The site on this target, a pyridoxamine 5'-phosphate oxidase N-terminal domain-containing protein from Thermosporothrix, posed a mixed chemical problem. Nonpolar side chains on its helices and strands lay close to several arginines, so a binder had to cover greasy surface while accommodating positive charge. The binder was a nanobody, numbered here sequentially along its chain.

Target sequence: MTLAEQFQKLLSQPNNAIVAVNRAEGGPQITPIWYVWDGESFYFSTTKDRAKYRLIQHDPAISLLVEDGPTYIAAYGKAEVLEDNPEAIARKILEKYVPADKVEEYLPMTQAPGRIIVKLHPDKFVTSSQVLMQRA

Starting nanobody: EVQLQASGGGLVQAGGSLRLSCAASRSLSSAYYPGWYRQAPGKQRELVASIDSNGDKDYPDSVKGRFAISRDNAENTVYLQMNSLKPEDTAVYYCNTEYGSLFDFWGQGTQVTVSS

Computed backbone of the complex, before any changes:
């Protein structure tokens, strides 16, 4: 296990992540998102008609922060766009953030045209303890 | 949990303007990404304006320079100012907000008809 248990626990909780996506000018776009962590990679969603998608296409280097006050973890890496079957990941995200008996009811509301998944396999972590293995 | 009410549609001559309003039942915090979509008969629904938590606005080329999205956080309302309207802008307009960059909430549509 490359992350201390407190950070594994943080990533399993339904806190928002803050994602930073580079812009050519004016500093990064910073937005809150829902996500899942599978032990190796972060997954979140957007649609092709939103700015986040175009910015990632120009510069795939992104950053992601999760915190709950004094405890935080930041992840850095390159975004990979996954277009095949975004429904499977949307379901996993809903399972994390909404009651289990609402997942099937809410799933259709996540299937806007042009929906894609962004995968972040981190190159680097920074944590509140400043102790981090660089392995993913 | 979020209810959206769009209004302001109507009939207008080409070259004219309309302002659409979308009232939200609650404050749209930074996790919400408001936008406006439209759908003409027999066509797919398309995004025509969006605004993120940073205030960055986005438009497709078909409306860029003619449409402007804005919001009033005190009134929980998002606006779409449509100028230089063309017959091809005729559609039902829907306000929307994303939550968590995944989950969509939709308002009822408002008809915009642009006569030549």
């Amino acid at each position: 296990m490359t992350l201390a248990e407190q950070f594994q626990k943080l990533l399993s909780q339904p806190n928002n992540a803050i994602v930073a996506v580079n812009r050519a000018e004016g500093g990064p776009q910073i937005t809150p998102i829902w996500y899942v962590w599978d032990g190796e990679s972060f997954y979140f969603s957007t649609t092709k008609d939103r700015a986040k998608y175009r910015l990632i296409q120009h510069d795939p280097a992104i950053s992601l922060l999760v915190e709950d006050g004094p405890t935080y973890i930041a992840a850095y890496g390159k975004a990979e766009v996954l277009e095949d079957n975004p429904e499977a990941i949307a379901r996993k995200i809903l399972e994390k953030y909404v009651p289990a008996d609402k997942v099937e009811e809410y799933l259709p509301m996540t299937q806007a045209p042009g929906r894609i998944i962004v995968k972040l396999h981190p190159d680097k972590f920074v944590t509140s303890s400043q102790v981090l293995m660089q392995r993913a | 949990e979020v209810q959206l009410q769009a209004s302001g549609g109507g009939l207008v001559q080409a070259g004219g303007s309309l302002r659409l309003s979308c009232a939200a039942s609650r404050s749209l915090s930074s996790a919400y990404y408001p936008g406006w979509y439209r759908q003409a008969p027999g066509k797919q629904r398309e995004l025509v304006a969006s605004i993120d938590s940073n205030g960055d606005k986005d438009y497709p080329d078909s409306v860029k320079g003619r449409f402007a999205i804005s919001r009033d956080n005190a009134e929980n309302t998002v606006y779409l100012q449509m100028n230089s309207l063309k017959p091809e802008d005729t559609a039902v307009y829907y306000c929307n907000t994303e939550y968590g960059s995944l989950f969509d909430f939709w308002g009822q549509g408002t008809q915009v008809t642009v006569s030549s």

All structures and binding outcomes were predictions from modeled interfaces, and none was measured.

In the starting model, the nanobody's third complementarity-determining loop (CDR3) lay along the target's Trp34 and its helical residues Leu94, Tyr106, Met109 and Thr110. CDR1 met the target's strand at Thr31 and Pro32, while CDR2 and CDR3 supplied salt bridges. Each variant was made from, and compared with, the parent sequence, meaning the best design up to that point.

When L102S was introduced, predicted binding stayed about the same. The binder's Leu102, in CDR3, had nestled among the target's Ala90, Ile93, Leu94, Thr110 and Arg115, with a backbone hydrogen bond to that arginine. Serine only grazed its surroundings, and the backbone bond from binder Asp104 to target Met109 also disappeared. The contacts did not explain why these losses cost so little. Leucine was kept.

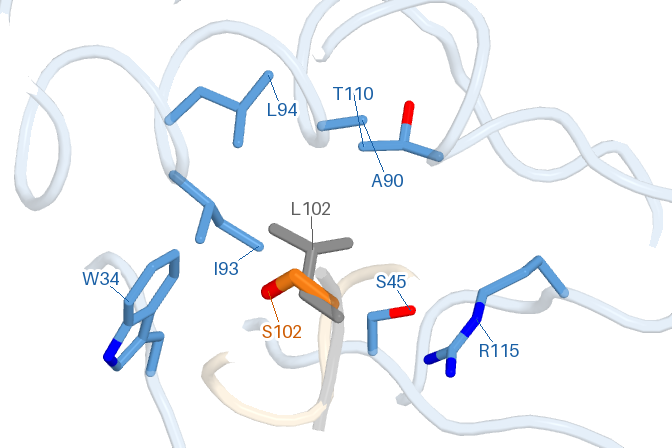
L102S is shown near target Ile93, Leu94, Thr110 and Arg115, with the old side chain in gray, the new one in orange and target residues in blue. Each close-up shows one of several predicted models, with close polar atoms joined by dashes; the text follows the consensus of the predictions, so the two can differ.

With S101P/L102F/D104N introduced, the predicted affinity fell sharply. The variant could not be placed reliably on the target. In the parent, binder Ser101 had hydrogen-bonded to the target's Ser45 backbone, and Asp104 had formed a salt bridge with target Arg115. Proline removed a hydroxyl and constrained the loop, phenylalanine added bulk, and asparagine removed a charge. Any of these could have been responsible.

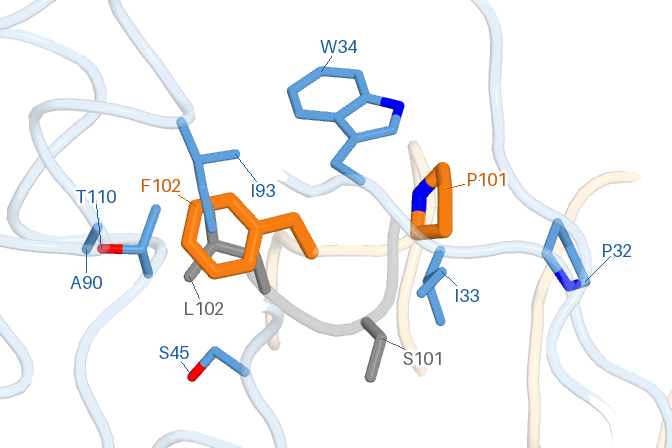
S101P and L102F are shown with target Ile33, Trp34, Ser45 and Ile93.

In this binder, L102F/D104W greatly reduced predicted binding. Again no dependable complex emerged. Like the previous variant, this one enlarged residue 102 and removed the carboxylate that had paired with target Arg115. Crowding and a lost salt bridge were both plausible causes, but could not be separated.

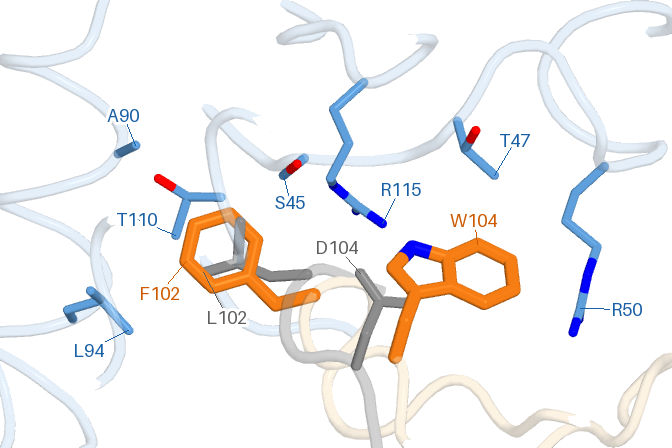
L102F and D104W are shown with target Leu94, Thr110 and Arg115.

Introducing F103S gave much looser predicted binding. The binder's Phe103 had rested against the target's Leu94, Tyr106, Met109 and Thr110, and with serine the model found no convincing arrangement. A small polar side chain probably left this hydrophobic patch uncovered. The same replacement had been tolerated one position earlier, so neighboring nonpolar residues could differ greatly in importance.

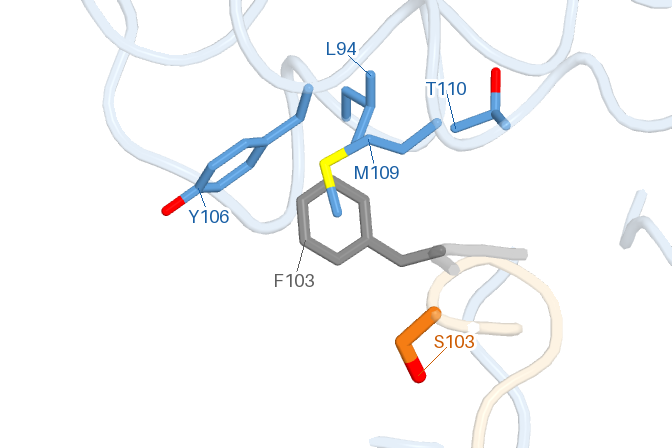
F103S is shown with target Leu94, Tyr106, Met109 and Thr110.

With D58E/N96D/F103S introduced, the computed affinity dropped steeply. The binding geometry was uncertain. In the parent, Asp58 of CDR2 had paired with target Arg54, and Asn96 of CDR3 had hydrogen-bonded to target Arg50. Both new acids were reasonable partners for arginine, but F103S alone had already caused a large loss, so little could be learned about them.

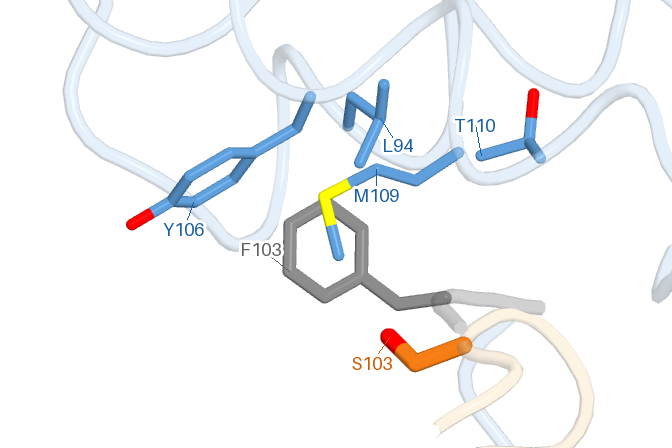
The F103S substitution of this variant is shown among target Leu94, Tyr106, Met109 and Thr110.

In this binder, F105L weakened predicted binding. Phe105 of CDR3 had leaned on the target's Met109, which leucine scarcely reached, and binder Leu102 also lost its packing against target Arg115. Poorer coverage of the methionine, perhaps with a small shift of the loop, was a likely explanation.

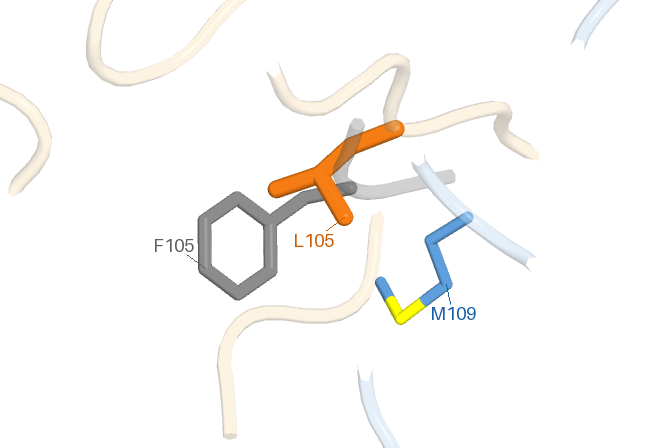
F105L is shown beside target Met109.

When E98W was introduced, modeled binding became looser. Glu98 of CDR3 had formed a salt bridge with the target's Arg115, and the tryptophan variant had no trustworthy bound structure. Putting a large neutral ring in place of an acid presumably cost the charge pairing.

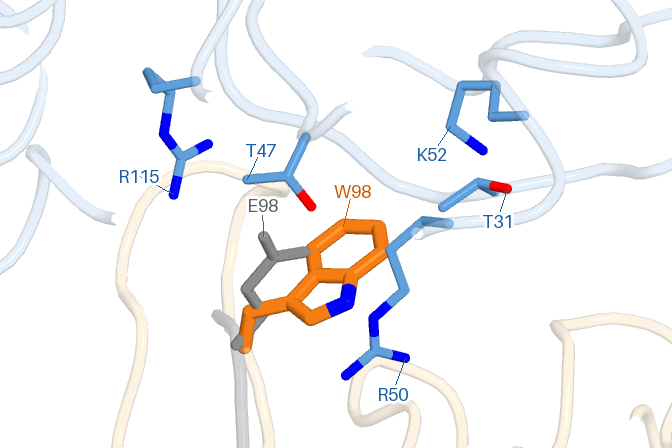
E98W is shown with target Thr47, Arg50 and Arg115.

With D58W/E98G introduced, the predicted affinity fell a long way. The complex could not be modeled with confidence. The variant lacked the binder acids that had paired with target Arg54 and Arg115. That fitted a need for charge complementarity, although tryptophan's bulk or glycine's flexibility might also have mattered.

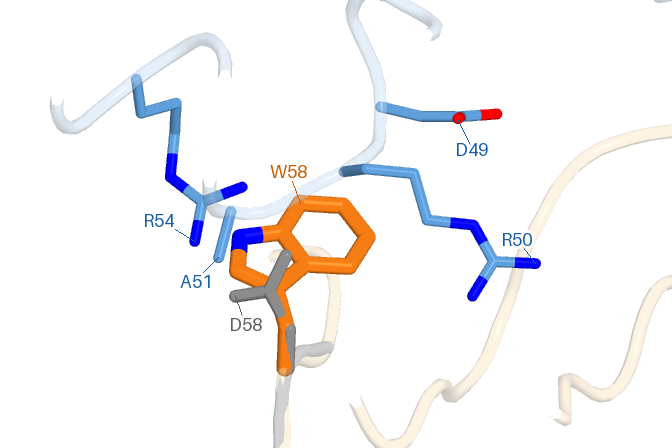
D58W is shown near target Asp49, Arg50 and Arg54, with the variant laid onto the earlier design's pose.

In this binder, S50K reduced predicted binding. The binder's Ser50, in CDR2, had only brushed the target's Arg50. No reliable placement was found for the lysine variant, but repulsion between neighboring positive charges was a sensible inference.

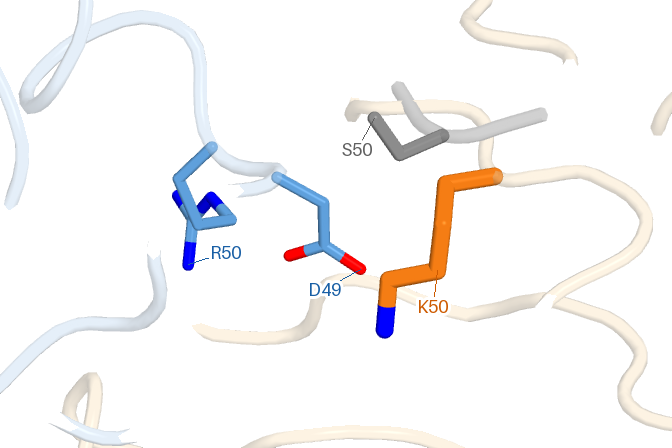
S50K is shown with target Asp49 and Arg50.

Introducing E98F/Y99L gave looser predicted binding. The binder's Phe98 settled against target Thr47 and Arg50 but could not replace the salt bridge to Arg115. Binder Leu99 still touched target Trp34, as tyrosine had, while binder Phe105 lost contact with target Met109. Together with E98W, this suggested that aromatic contact was a poor exchange for the acid, although Y99L may have contributed. The starting sequence remained the parent.

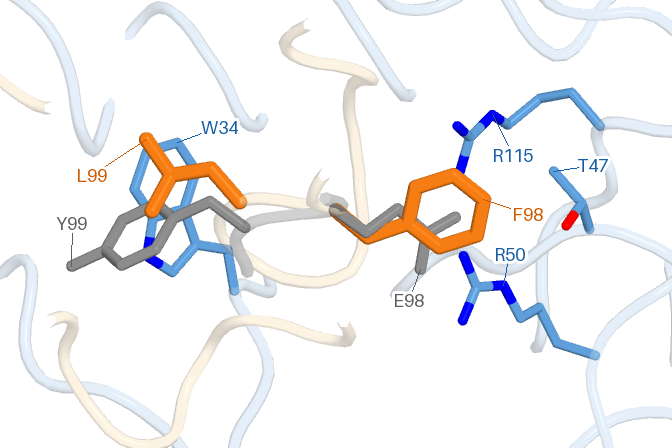
E98F and Y99L are shown with target Trp34, Thr47, Arg50 and Arg115.

With F103I introduced, the predicted affinity rose. The binder's isoleucine kept the contacts with target Leu94, Tyr106 and Met109, gave up Thr110 and reached Trp34. Binder Leu102 meanwhile stopped resting against target Arg115. Set beside F103S, this implied that the patch needed a substantial hydrophobic side chain, and that a compact, branched one fitted better than a flat ring. This variant became the parent sequence.

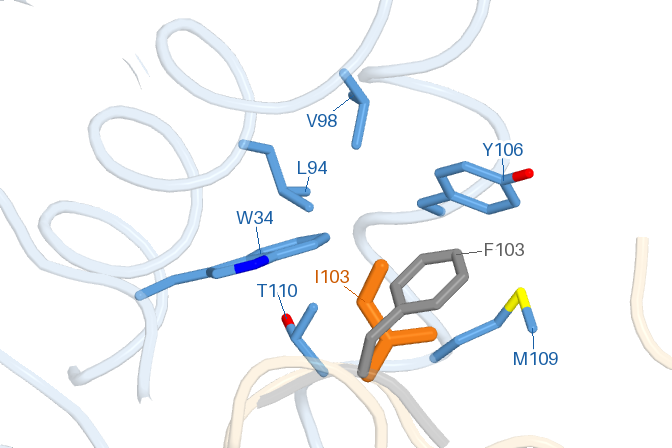
F103I is shown with target Trp34, Leu94, Tyr106, Met109 and Thr110.

In this binder, A31F/G100S boosted predicted binding. Ala31 of CDR1 had made no lasting contact, whereas phenylalanine lay against the target's Pro32, a good partner for an aromatic face. In CDR3, Gly100 had offered target Trp34 a bond between backbones; serine both hydrogen-bonded to that residue and pressed against it. Either substitution could have helped, and both were carried forward.

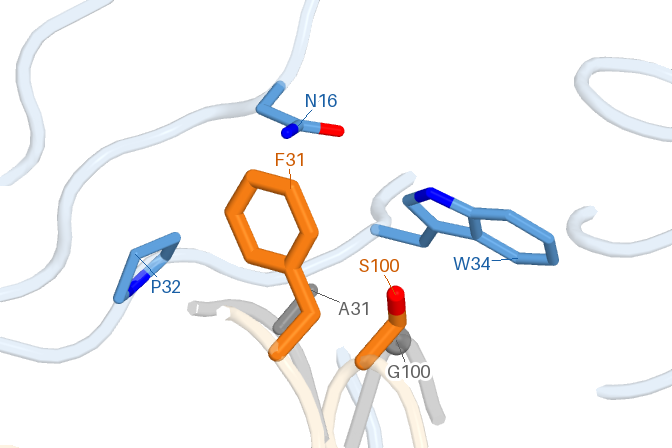
A31F and G100S are shown with target Asn16, Pro32 and Trp34.

When Y32F/D104E was introduced, predicted binding held steady. The binder's residue 32, in CDR1, made no persistent target contact with either ring. Binder Glu104 preserved the backbone bond to target Met109 and the salt bridge to Arg115, and its longer side chain also lay along that arginine. Keeping the charge appeared to make this a conservative exchange. The parent was unchanged.

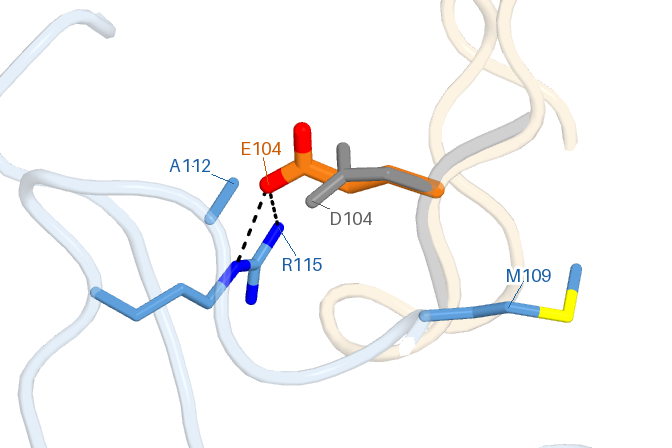
D104E is shown with target Met109, Ala112 and Arg115.

With Y33F/S100M/D104E introduced, the computed affinity increased. The binder's ring at position 33 moved from target Thr31 to Pro32, and its backbone still bonded to target Arg50. Binder Met100 gave up serine's hydrogen bond but spread across the target's Asn16, Pro32, Ile33 and Trp34, as a long, flexible, nonpolar side chain can. Glu104 behaved as before.

Elsewhere, binder Ser50 closed in on target Arg50, binder Ser101 lost target Ile33 and Ser45, and binder Leu102 lost target Ala90. The methionine's broader coverage was an attractive explanation for the gain, but it was not isolated. All three substitutions entered the parent sequence.

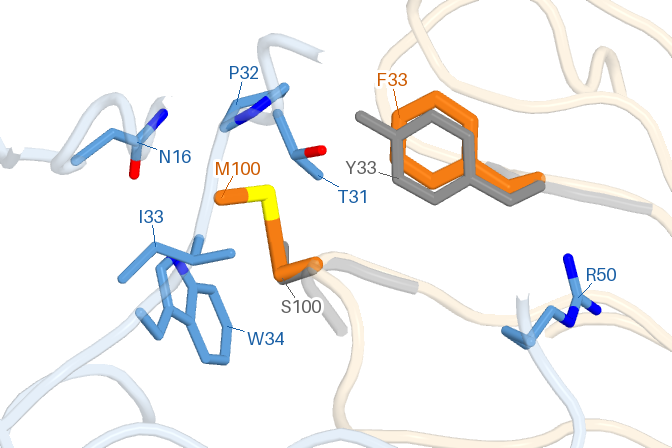
Y33F and S100M are shown with target Asn16, Pro32, Ile33, Trp34 and Arg50.

In this binder, F33Y/F105L lowered predicted binding. The binder's Tyr33 kept its backbone bond to target Arg50, but both it and binder Phe31 lost contact with target Pro32. Packing against the target's Arg50 and Arg115 also thinned, although binder Ser101 and Leu102 regained some earlier contacts. Binder Leu105 still met target Met109. Because F105L had been unfavorable by itself, the loss could not be assigned to the restored hydroxyl, and the parent was retained.

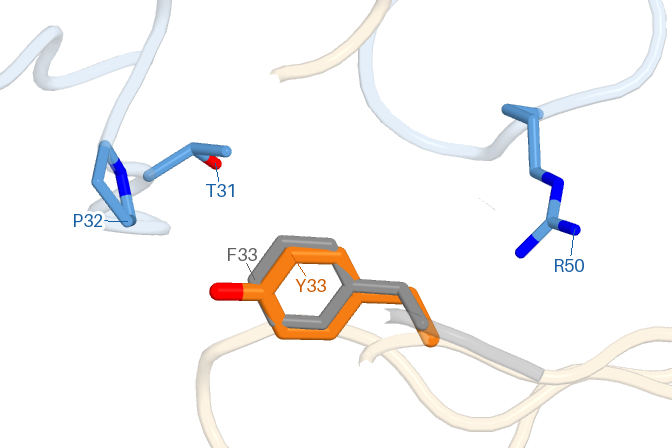
F33Y is shown with target Thr31, Pro32 and Arg50.

Introducing F31Y/S50F/F105I left predicted binding about level. The binder's Tyr31, Phe50 and Ile105 kept their predecessors' partners on the target: Pro32, Arg50 and Met109, respectively. Hydrogen bonds were reshuffled, with binder Tyr37 gaining one to target Arg50 as Phe33 and Asn96 lost theirs. Gains and losses may have canceled. In this combination, at least, position 50 accepted a bulky neutral residue and position 105 did without a ring. None of the substitutions was kept.

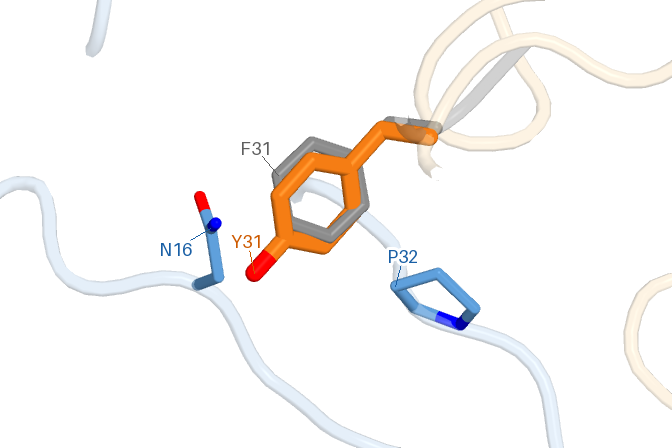
F31Y is shown with target Asn16 and Pro32.

With P34N/G35I/I103Y introduced, the predicted affinity fell. In CDR1, Asn34 lost proline's faint contact with target Arg50, while Ile35 pressed against that arginine more fully than glycine had. Binder Tyr103 kept isoleucine's partners and added target Trp34 and Thr110. However, binder Phe33 lost both target Pro32 and its bond to Arg50, and binder Ser50 drew away from that arginine. Replacing proline and glycine may have reshaped CDR1, or the ring at 103 may have fitted less well despite touching more.

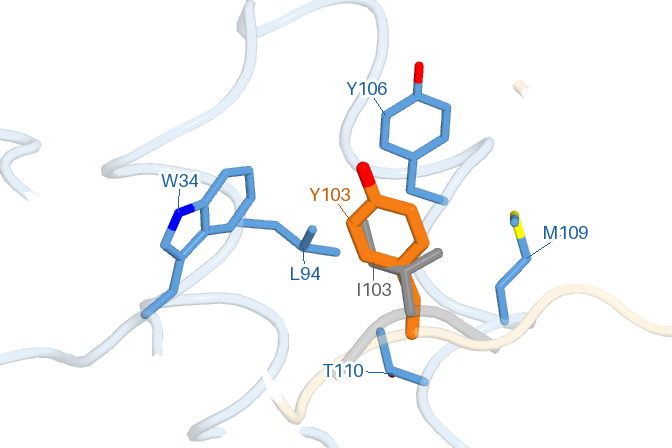
I103Y is shown with target Trp34, Leu94, Tyr106, Met109 and Thr110.

The best design overall carried A31F/Y33F/G100M/F103I/D104E. It had a confidently modeled interface and was predicted to bind far better than the start.

Final nanobody: EVQLQASGGGLVQAGGSLRLSCAASRSLSSFYFPGWYRQAPGKQRELVASIDSNGDKDYPDSVKGRFAISRDNAENTVYLQMNSLKPEDTAVYYCNTEYMSLIEFWGQGTQVTVSS

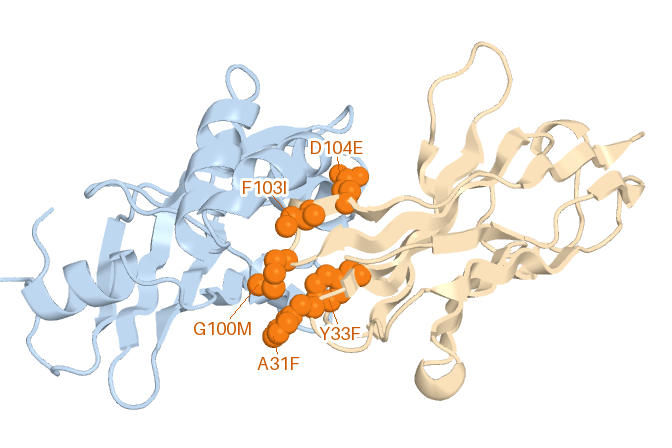
The whole final complex is shown with the target in pale blue, the binder in pale orange and the side chains that differ from the start as orange spheres.

The predictions favored a hydrophobic side chain at binder position 103, best of all isoleucine among those tried, against the target's Leu94, Tyr106 and Met109. They also favored phenylalanines at binder positions 31 and 33 over target Pro32, and methionine at 100 beside target Trp34, though these arrived only in combinations. Binder position 105 suited phenylalanine against target Met109, with isoleucine tolerated in one combination, while position 102 could shrink to serine at little cost.

Around this nonpolar center, the favored designs kept binder Glu98 and an acid at 104 facing target Arg115. They also kept Asp56 and Asp58 facing target Arg23 and Arg54, although neither was tested alone. The predictions argued against serine at binder position 103, leucine at 105, lysine at 50 beside the target's Arg50, and loss of the acid at 98. Variants that combined a larger residue at 102 with a neutral one at 104 were also strongly disfavored.